The target was a bacterial PilZ domain-containing protein, possibly represented by just one of its domains. Its binding site lay mostly on β-strands and the loops beside them.

Target sequence: MGKMDRTLIFVDSKYYRGNCRRIQDRYEVKGPVKLNYNEEDQMVKLSNLSRGGCRLIANHHCRPQANIHLTFLIPSQINQKQLQVQSPILARVVRSHQTPHDNYIINIQFRGALLNNHGVDELIGRNLDKKLVDYRV

The starting design was a minibinder of 66 residues: EPNYTYPMTDDIARKLSQIAEEIDDNLFGKMTKKDGNRSWELMIKVARDNSEDAIKEMEEIQAKYQ

Modelled complex:
């Protein structure tokens, strides 16, 4: 029952491209994400998201250049009462570094056909007001 | 590629959202891999089945870390 029921224009991939021309534009998007790394699943934390990648926080290092899969959950707006599970997205680890708090910040580049990442587009579309300015990867 | 969409009642959707937010805000990094993976499976089961039992199990897992 949020402010987003009928006031948010849902961004399909065609319309969304007009609003998000820069694949690298980052938005604050939080939530658990399932990471498959070295054939093991583990729940990790999403910090921010773009059409081309995301930043994860994990309790373990991921080797740069590793191929991984990410699974996103897209809860519906309350009035739609749906949970969408996005098909796993093929991605590559760009960087992984330990923070002073003994967790790891992991920068991810999505691979494959970005047009098929409709769940990512929807999450970004719900968070257009949370664009990160002057973000560095 | 198929995506799965699961309808939920209002009450179940609210409870699931609260649990997911608690995990993200407070329990991340504290949960064992086993409990994290189980919690992930349970979130989907809650949505798929509107399962109060799955919500209770998730709450029991969270209680271990409170």

All structures and outcomes described here were computed by structure prediction, and none was measured in an experiment.

At the start, a short binder strand paired with the target backbone between Lys81 and Val85. Two binder helices covered the neighbouring surface, where the binder's Trp40 lay against target Pro32, Val33, Lys34, Met43, Thr71 and Leu73. Each variant was made from, and compared with, the best design so far, called the working design.

With tyrosine in place of Lys33 and phenylalanine in place of Gly36, both in the binder's second helix, the first variant ranked far worse. Lys33 had formed a salt bridge with target Glu40, and Gly36 had grazed target Met43. No reliable complex was predicted, so lost charge pairing and crowding were only possible causes.

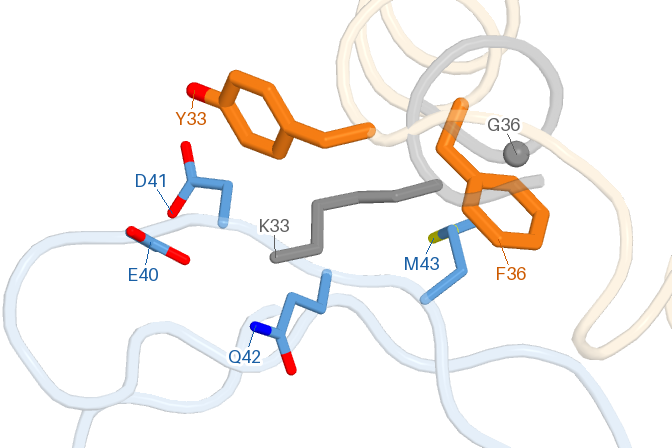
Tyrosine in place of Lys33 and phenylalanine in place of Gly36, with old side chains gray, new ones orange and target Glu40 to Met43 blue. In every panel, a dashed line is a polar contact in that particular model; the text follows the consensus of the predictions, so the two can differ.

Methionine in place of Asp24, in the first helix, increased predicted affinity. Aspartate had touched target Gly31 and made a backbone hydrogen bond to Lys45. Methionine kept both contacts and also lay against target Pro32, Met43 and Lys45, suggesting that a flexible, nonpolar chain suited this patch better than a short, charged one. This became the working design.

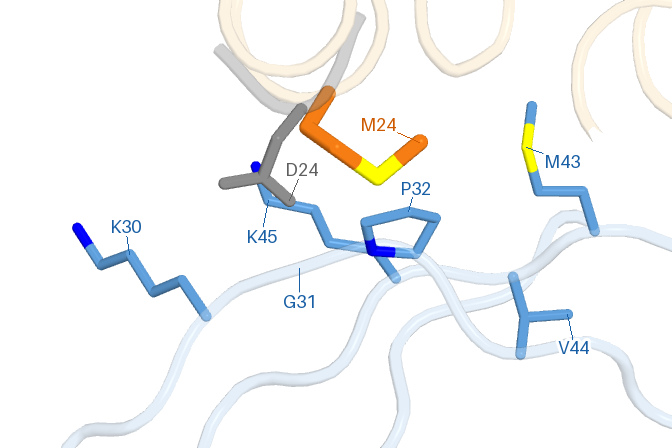
Methionine in place of Asp24, beside target Gly31, Pro32, Met43 and Lys45.

Valine in place of Tyr4, with glutamine in place of Glu52, made predicted binding much stronger. In the working design, Tyr4 had lost its backbone hydrogen bond to target Val85. Valine restored it, perhaps because β-branched residues favor strands. Position 52, in the third helix, made no lasting target contact either way, so valine was the likelier contributor, though it was not tested alone. Both replacements were kept.

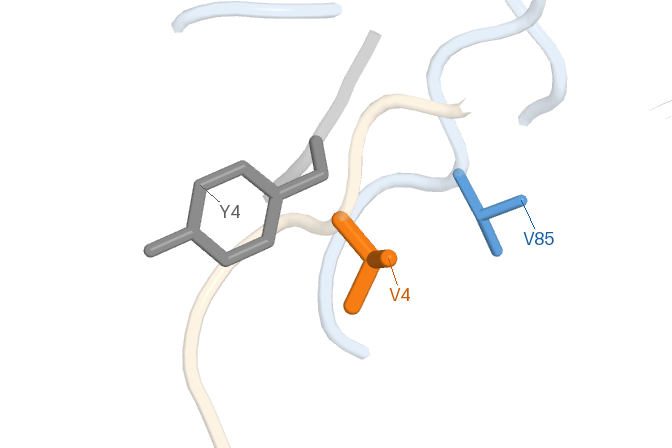
Valine in place of Tyr4, beside target Val85.

A variant with leucine in place of Asn3, tryptophan in place of Tyr6 and methionine in place of Ala47 ranked far worse. The hydrogen bonds from position 3 to target Ser87 disappeared, as did the pairing of binder positions 4 and 6 with target Val85 and Leu83. Met47 met target Leu73 and Pro75 instead of Leu83. The strand appeared to have loosened, but no single replacement could be blamed.

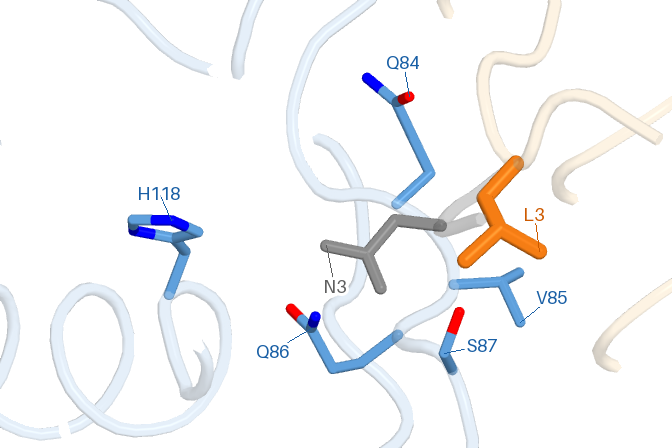
Leucine in place of Asn3, near target Gln84 to Ser87.

Predicted affinity fell sharply with threonine in place of Pro7 and tryptophan in place of Gly36. Position 7 stayed at the fringe of the interface. Trp36 reached target Gln42, Met43 and Asn59, but the binder's Met8, Phe28 and Ile44 each lost a nonpolar contact, as though the large ring had propped the surfaces apart.

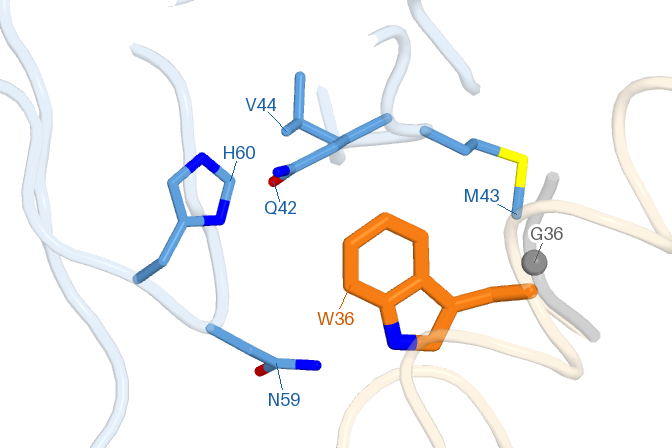
Tryptophan in place of Gly36, near target Gln42, Met43 and Asn59.

Proline in place of Glu1 left predicted binding essentially unchanged and was not kept. The backbone hydrogen bond to target Ser87 survived, and a new contact with target Pro88 brought no evident benefit at this end of the chain.

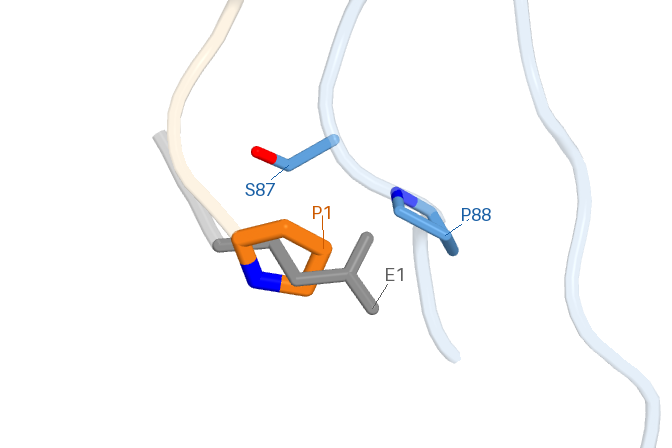
Proline in place of Glu1, beside target Ser87 and Pro88.

With leucine in place of Thr5, the binder was predicted to bind more weakly. This strand position exchanged its contact with target Gln82 for one with Gln84, and binder Pro2 lost its hydrogen bond to target Ser87. The small, β-branched threonine may have supported the strand better.

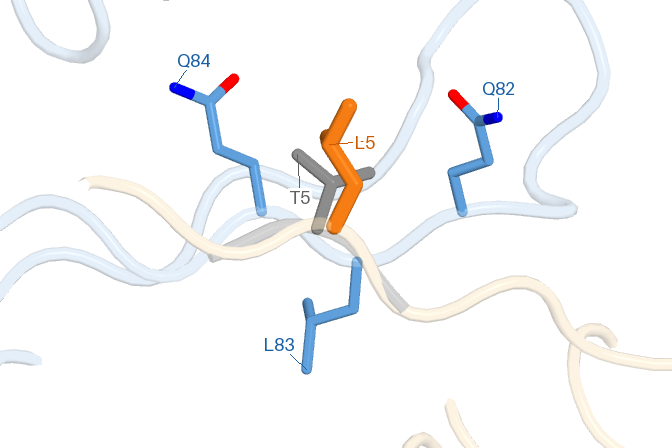
Leucine in place of Thr5, alongside target Gln82, Leu83 and Gln84.

Phenylalanine in place of Met24 ranked worse. The ring touched target Lys30, Gly31 and Lys45 but gave up methionine's contacts with Pro32 and Met43. Aspartate had lacked those same contacts, so reaching them seemed to matter more than simply being hydrophobic.

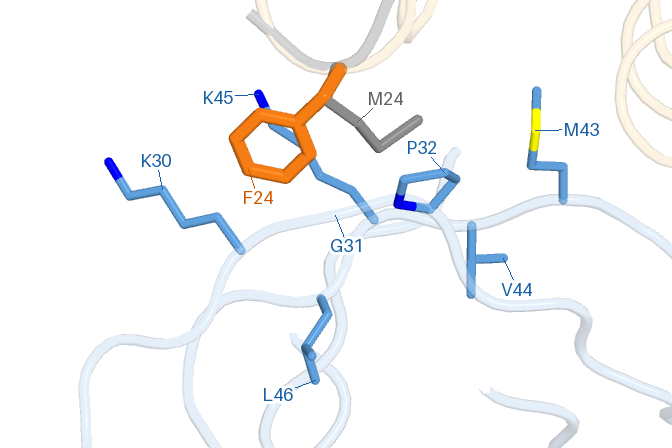
Phenylalanine in place of Met24, near target Lys30, Gly31, Pro32, Met43 and Lys45.

Predicted binding was far weaker with isoleucine in place of Glu1, glutamine in place of Met8 and tyrosine in place of Asn37. Met8 had rested along target Lys81 to Leu83, while Asn37 had hydrogen-bonded to the backbone of target Asp41 and Met43. Disturbing either could have been costly, but the variant could not be placed on the target with confidence.

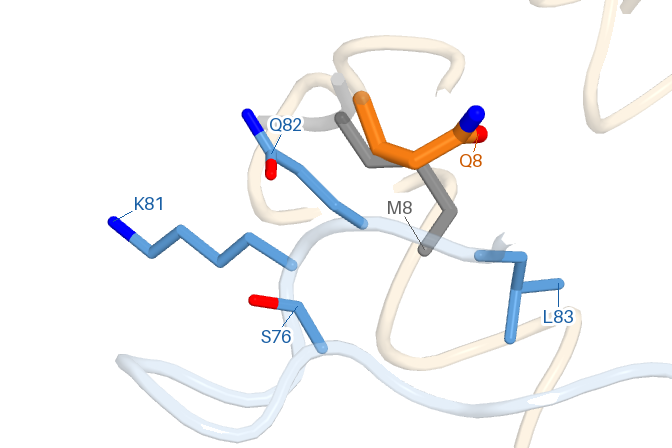
Glutamine in place of Met8, with target Ser76 and Lys81 to Leu83.

Histidine in place of Asn3, phenylalanine in place of Tyr6 and serine in place of Asn37 together ranked far worse. Both asparagines had bonded to the target backbone, which side chains of different reach might fail to do. The modelled complex was too uncertain to confirm this.

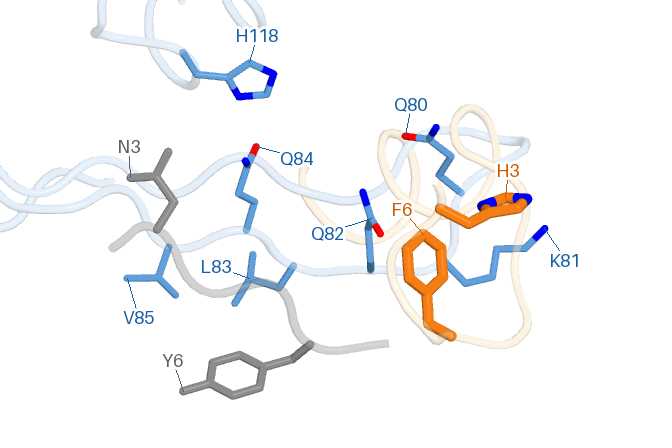
Phenylalanine in place of Tyr6 and histidine in place of Asn3, overlaid on the earlier design's pose near target Gln80 to Val85.

Isoleucine in place of Ala20, leucine in place of Gly36 and alanine in place of Val46 increased predicted affinity. Ile20 reached target Pro32 and Leu36 settled against target Met43, where their predecessors had made little or no contact. Position 46 stayed off the interface. Binder Ser17 gained a hydrogen bond to target Ser76 and binder Asp25 a salt bridge to target Lys30, although the bridge from Asp10 to target Lys81 was lost. Medium-sized aliphatic chains plausibly filled gaps, but their separate effects were unknown. All three replacements entered the working design.

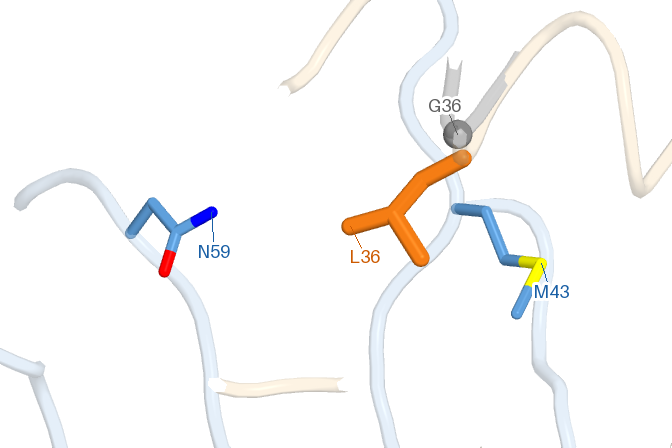
Leucine in place of Gly36, near target Met43 and Asn59.

With leucine in place of Tyr6, the design ranked about the same, and tyrosine was retained. Leucine lost the side-chain contact with target Val85 but preserved the backbone hydrogen bond to Leu83, apparently the more important interaction.

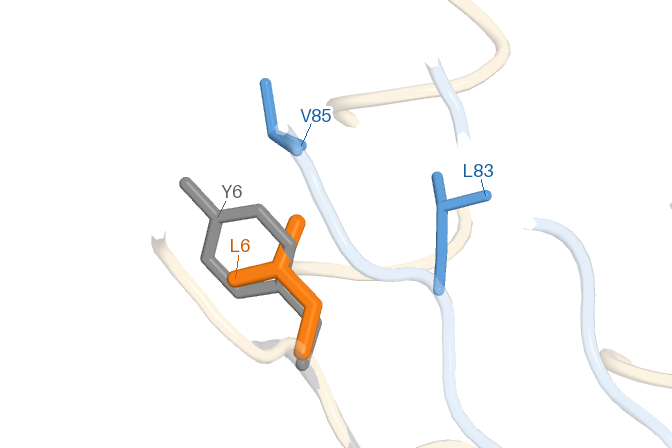
Leucine in place of Tyr6, beside target Leu83 and Val85.

Phenylalanine in place of Tyr6 made little difference to predicted affinity and was not adopted. It held both the bond to target Leu83 and the contact with Val85, so the tyrosine hydroxyl seemed dispensable. The earlier loss with His3, Phe6 and Ser37 therefore probably involved one or both asparagine replacements.

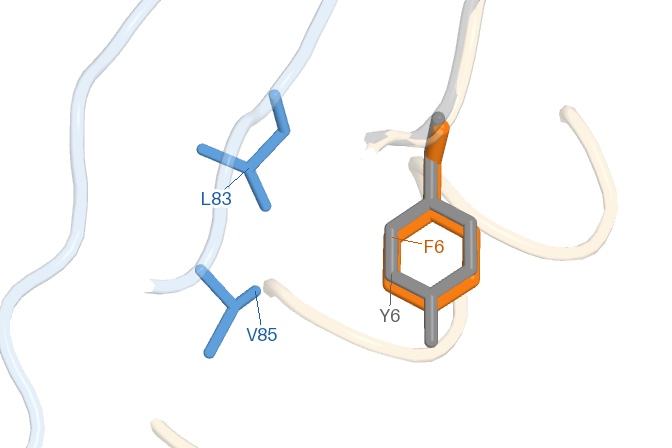
Phenylalanine in place of Tyr6, beside target Leu83 and Val85.

Predicted binding held steady with isoleucine in place of Pro2, tryptophan in place of Phe28 and serine in place of Lys33. Position 2 still only brushed target Ser87. Trp28 added target Ala58, Asn59 and Asn103 to its neighbours, while Ser33 traded the salt bridge with target Glu40 for hydrogen bonds to Gln42 and Asn59. Gains and losses may have cancelled, and none of the three was kept.

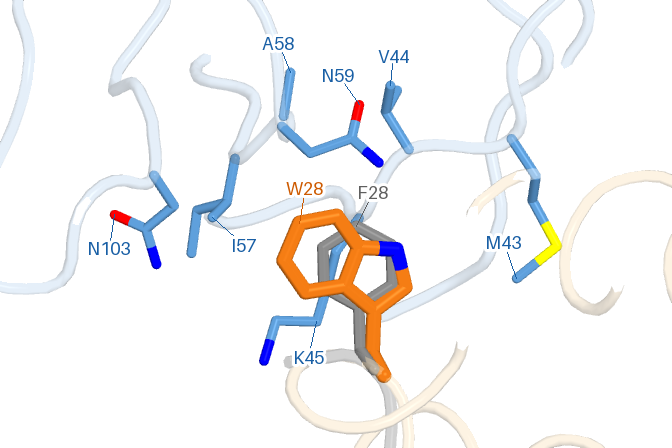
Tryptophan in place of Phe28, near target Val44, Lys45, Ile57 to Asn59 and Asn103.

Glutamine in place of Phe28 ranked level with the working design, which stayed as it was. The ring had covered target Val44, Lys45 and Ile57. Glutamine still touched Lys45 and hydrogen-bonded to the backbone of Ile57, perhaps making up for the lost packing.

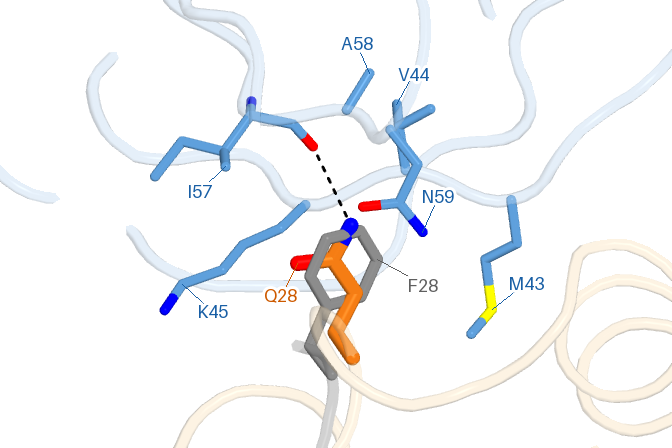
Glutamine in place of Phe28, near target Val44, Lys45 and Ile57.

Leucine in place of Ala47, in the second helix, decreased predicted affinity. It touched only target Leu83, as alanine had, while binder Asp10 and Ala13 lost contact with target Lys81. The extra bulk may have displaced the helices, consistent with the poor ranking of the variant containing Met47.

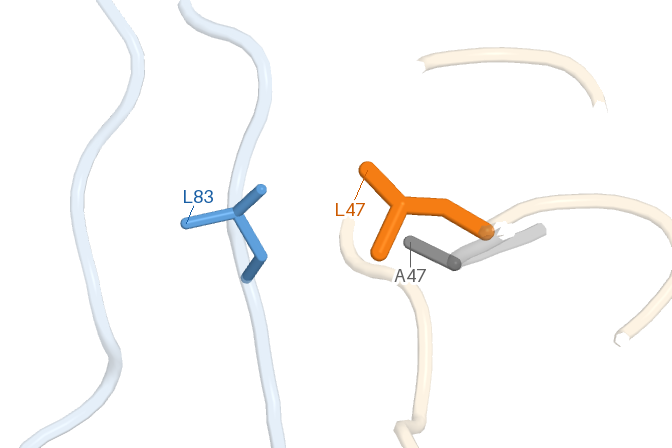
Leucine in place of Ala47, beside target Leu83.

The variant with arginine in place of Met8 was predicted to bind more weakly. From the loop after the strand, methionine had bonded backbone to backbone with target Lys81 and lain against Lys81, Gln82 and Leu83. Arginine held no stable contact, and the binder shifted. Its positive charge probably fitted poorly beside a lysine and a leucine.

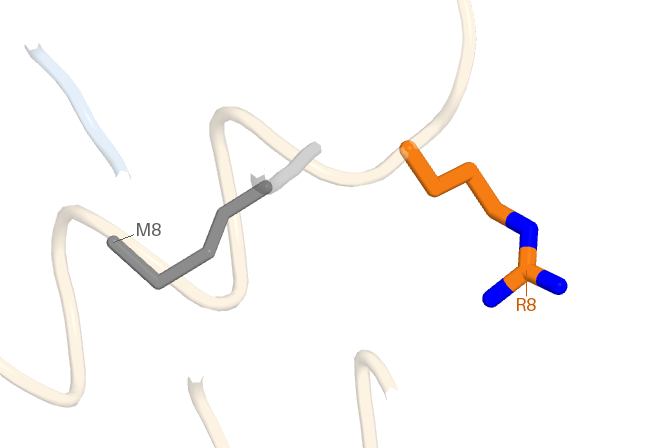
Arginine in place of Met8, with the old binder overlaid on the new pose and no target residue near enough to draw.

Isoleucine in place of the binder's Met43, with leucine in place of Gln62, left the ranking about the same, and neither was kept. The binder's methionine had touched the target's own Met43, whereas isoleucine only skimmed target Leu73 and Leu83. Position 62 remained outside the interface. The methionine contact thus appeared expendable.

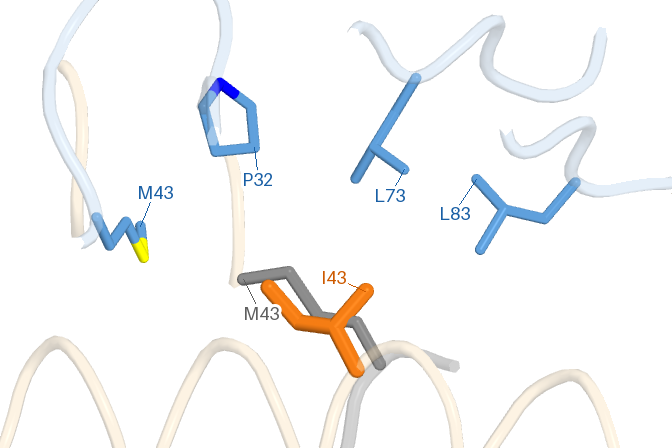
Isoleucine in place of binder Met43, near target Pro32, Met43, Leu73 and Leu83.

Serine in place of Asn3 and methionine in place of Ile23 gave similar predicted affinity and were not carried forward. Serine lost the hydrogen bonds to target Gln84 and Gln86 but kept the one to the backbone of Ser87, while Met23 made fuller contact with target Met43. Either a small polar residue sufficed at position 3, or the added packing offset a loss.

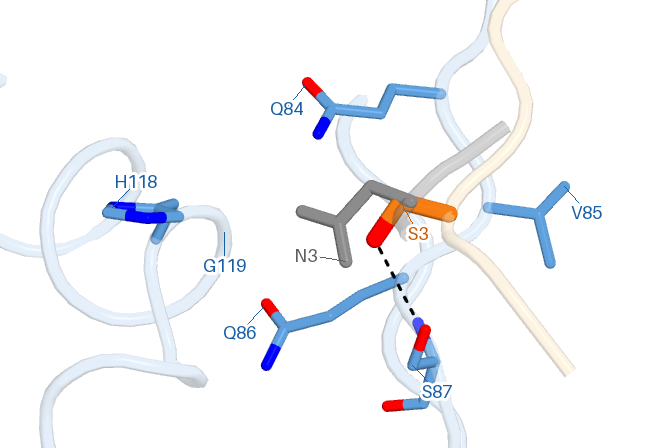
Serine in place of Asn3, near target Gln84 to Ser87.

The best design overall carried Val4, Ile20, Met24, Leu36, Ala46 and Gln52. It ranked far better than the start, and its interface was predicted with confidence.

Its sequence was: EPNVTYPMTDDIARKLSQIIEEIMDNLFGKMTKKDLNRSWELMIKAARDNSQDAIKEMEEIQAKYQ

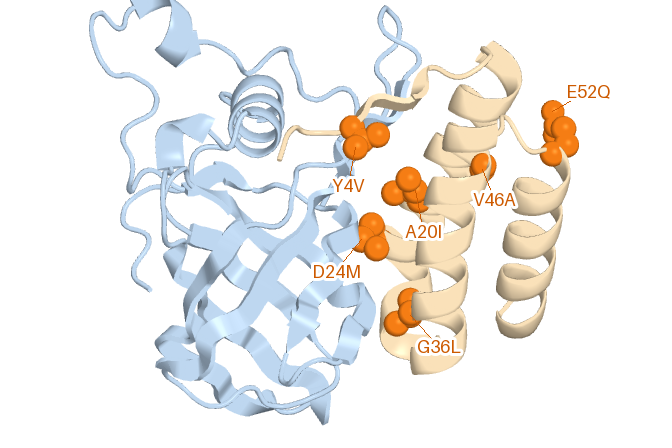
The final complex, with the target pale blue, the binder pale orange and side chains that differ from the start shown as orange spheres.

Against this target, the predictions favored a binder whose positions 4, 6 and 8 paired with the backbone of target Val85, Leu83 and Lys81. That segment did best with β-branched residues at 4 and 5 and methionine at 8, and accepted tyrosine, phenylalanine or leucine at 6. A small hydrogen-bonding side chain at 3 appeared to suit target Ser87.

On the helices, the predictions favored nonpolar cover for target Pro32 and Met43: flexible methionine at 24 and probably medium aliphatic chains at 20 and 36, alongside Trp40, which was never varied. Asn37 seemed worth preserving for its bonds to the target backbone, whereas binder positions 1, 28 and 43 tolerated change. The choices to avoid were arginine at 8, leucine at 5, aspartate or phenylalanine at 24, added bulk at 47 and, judging only from combined replacements, aromatic rings at 36.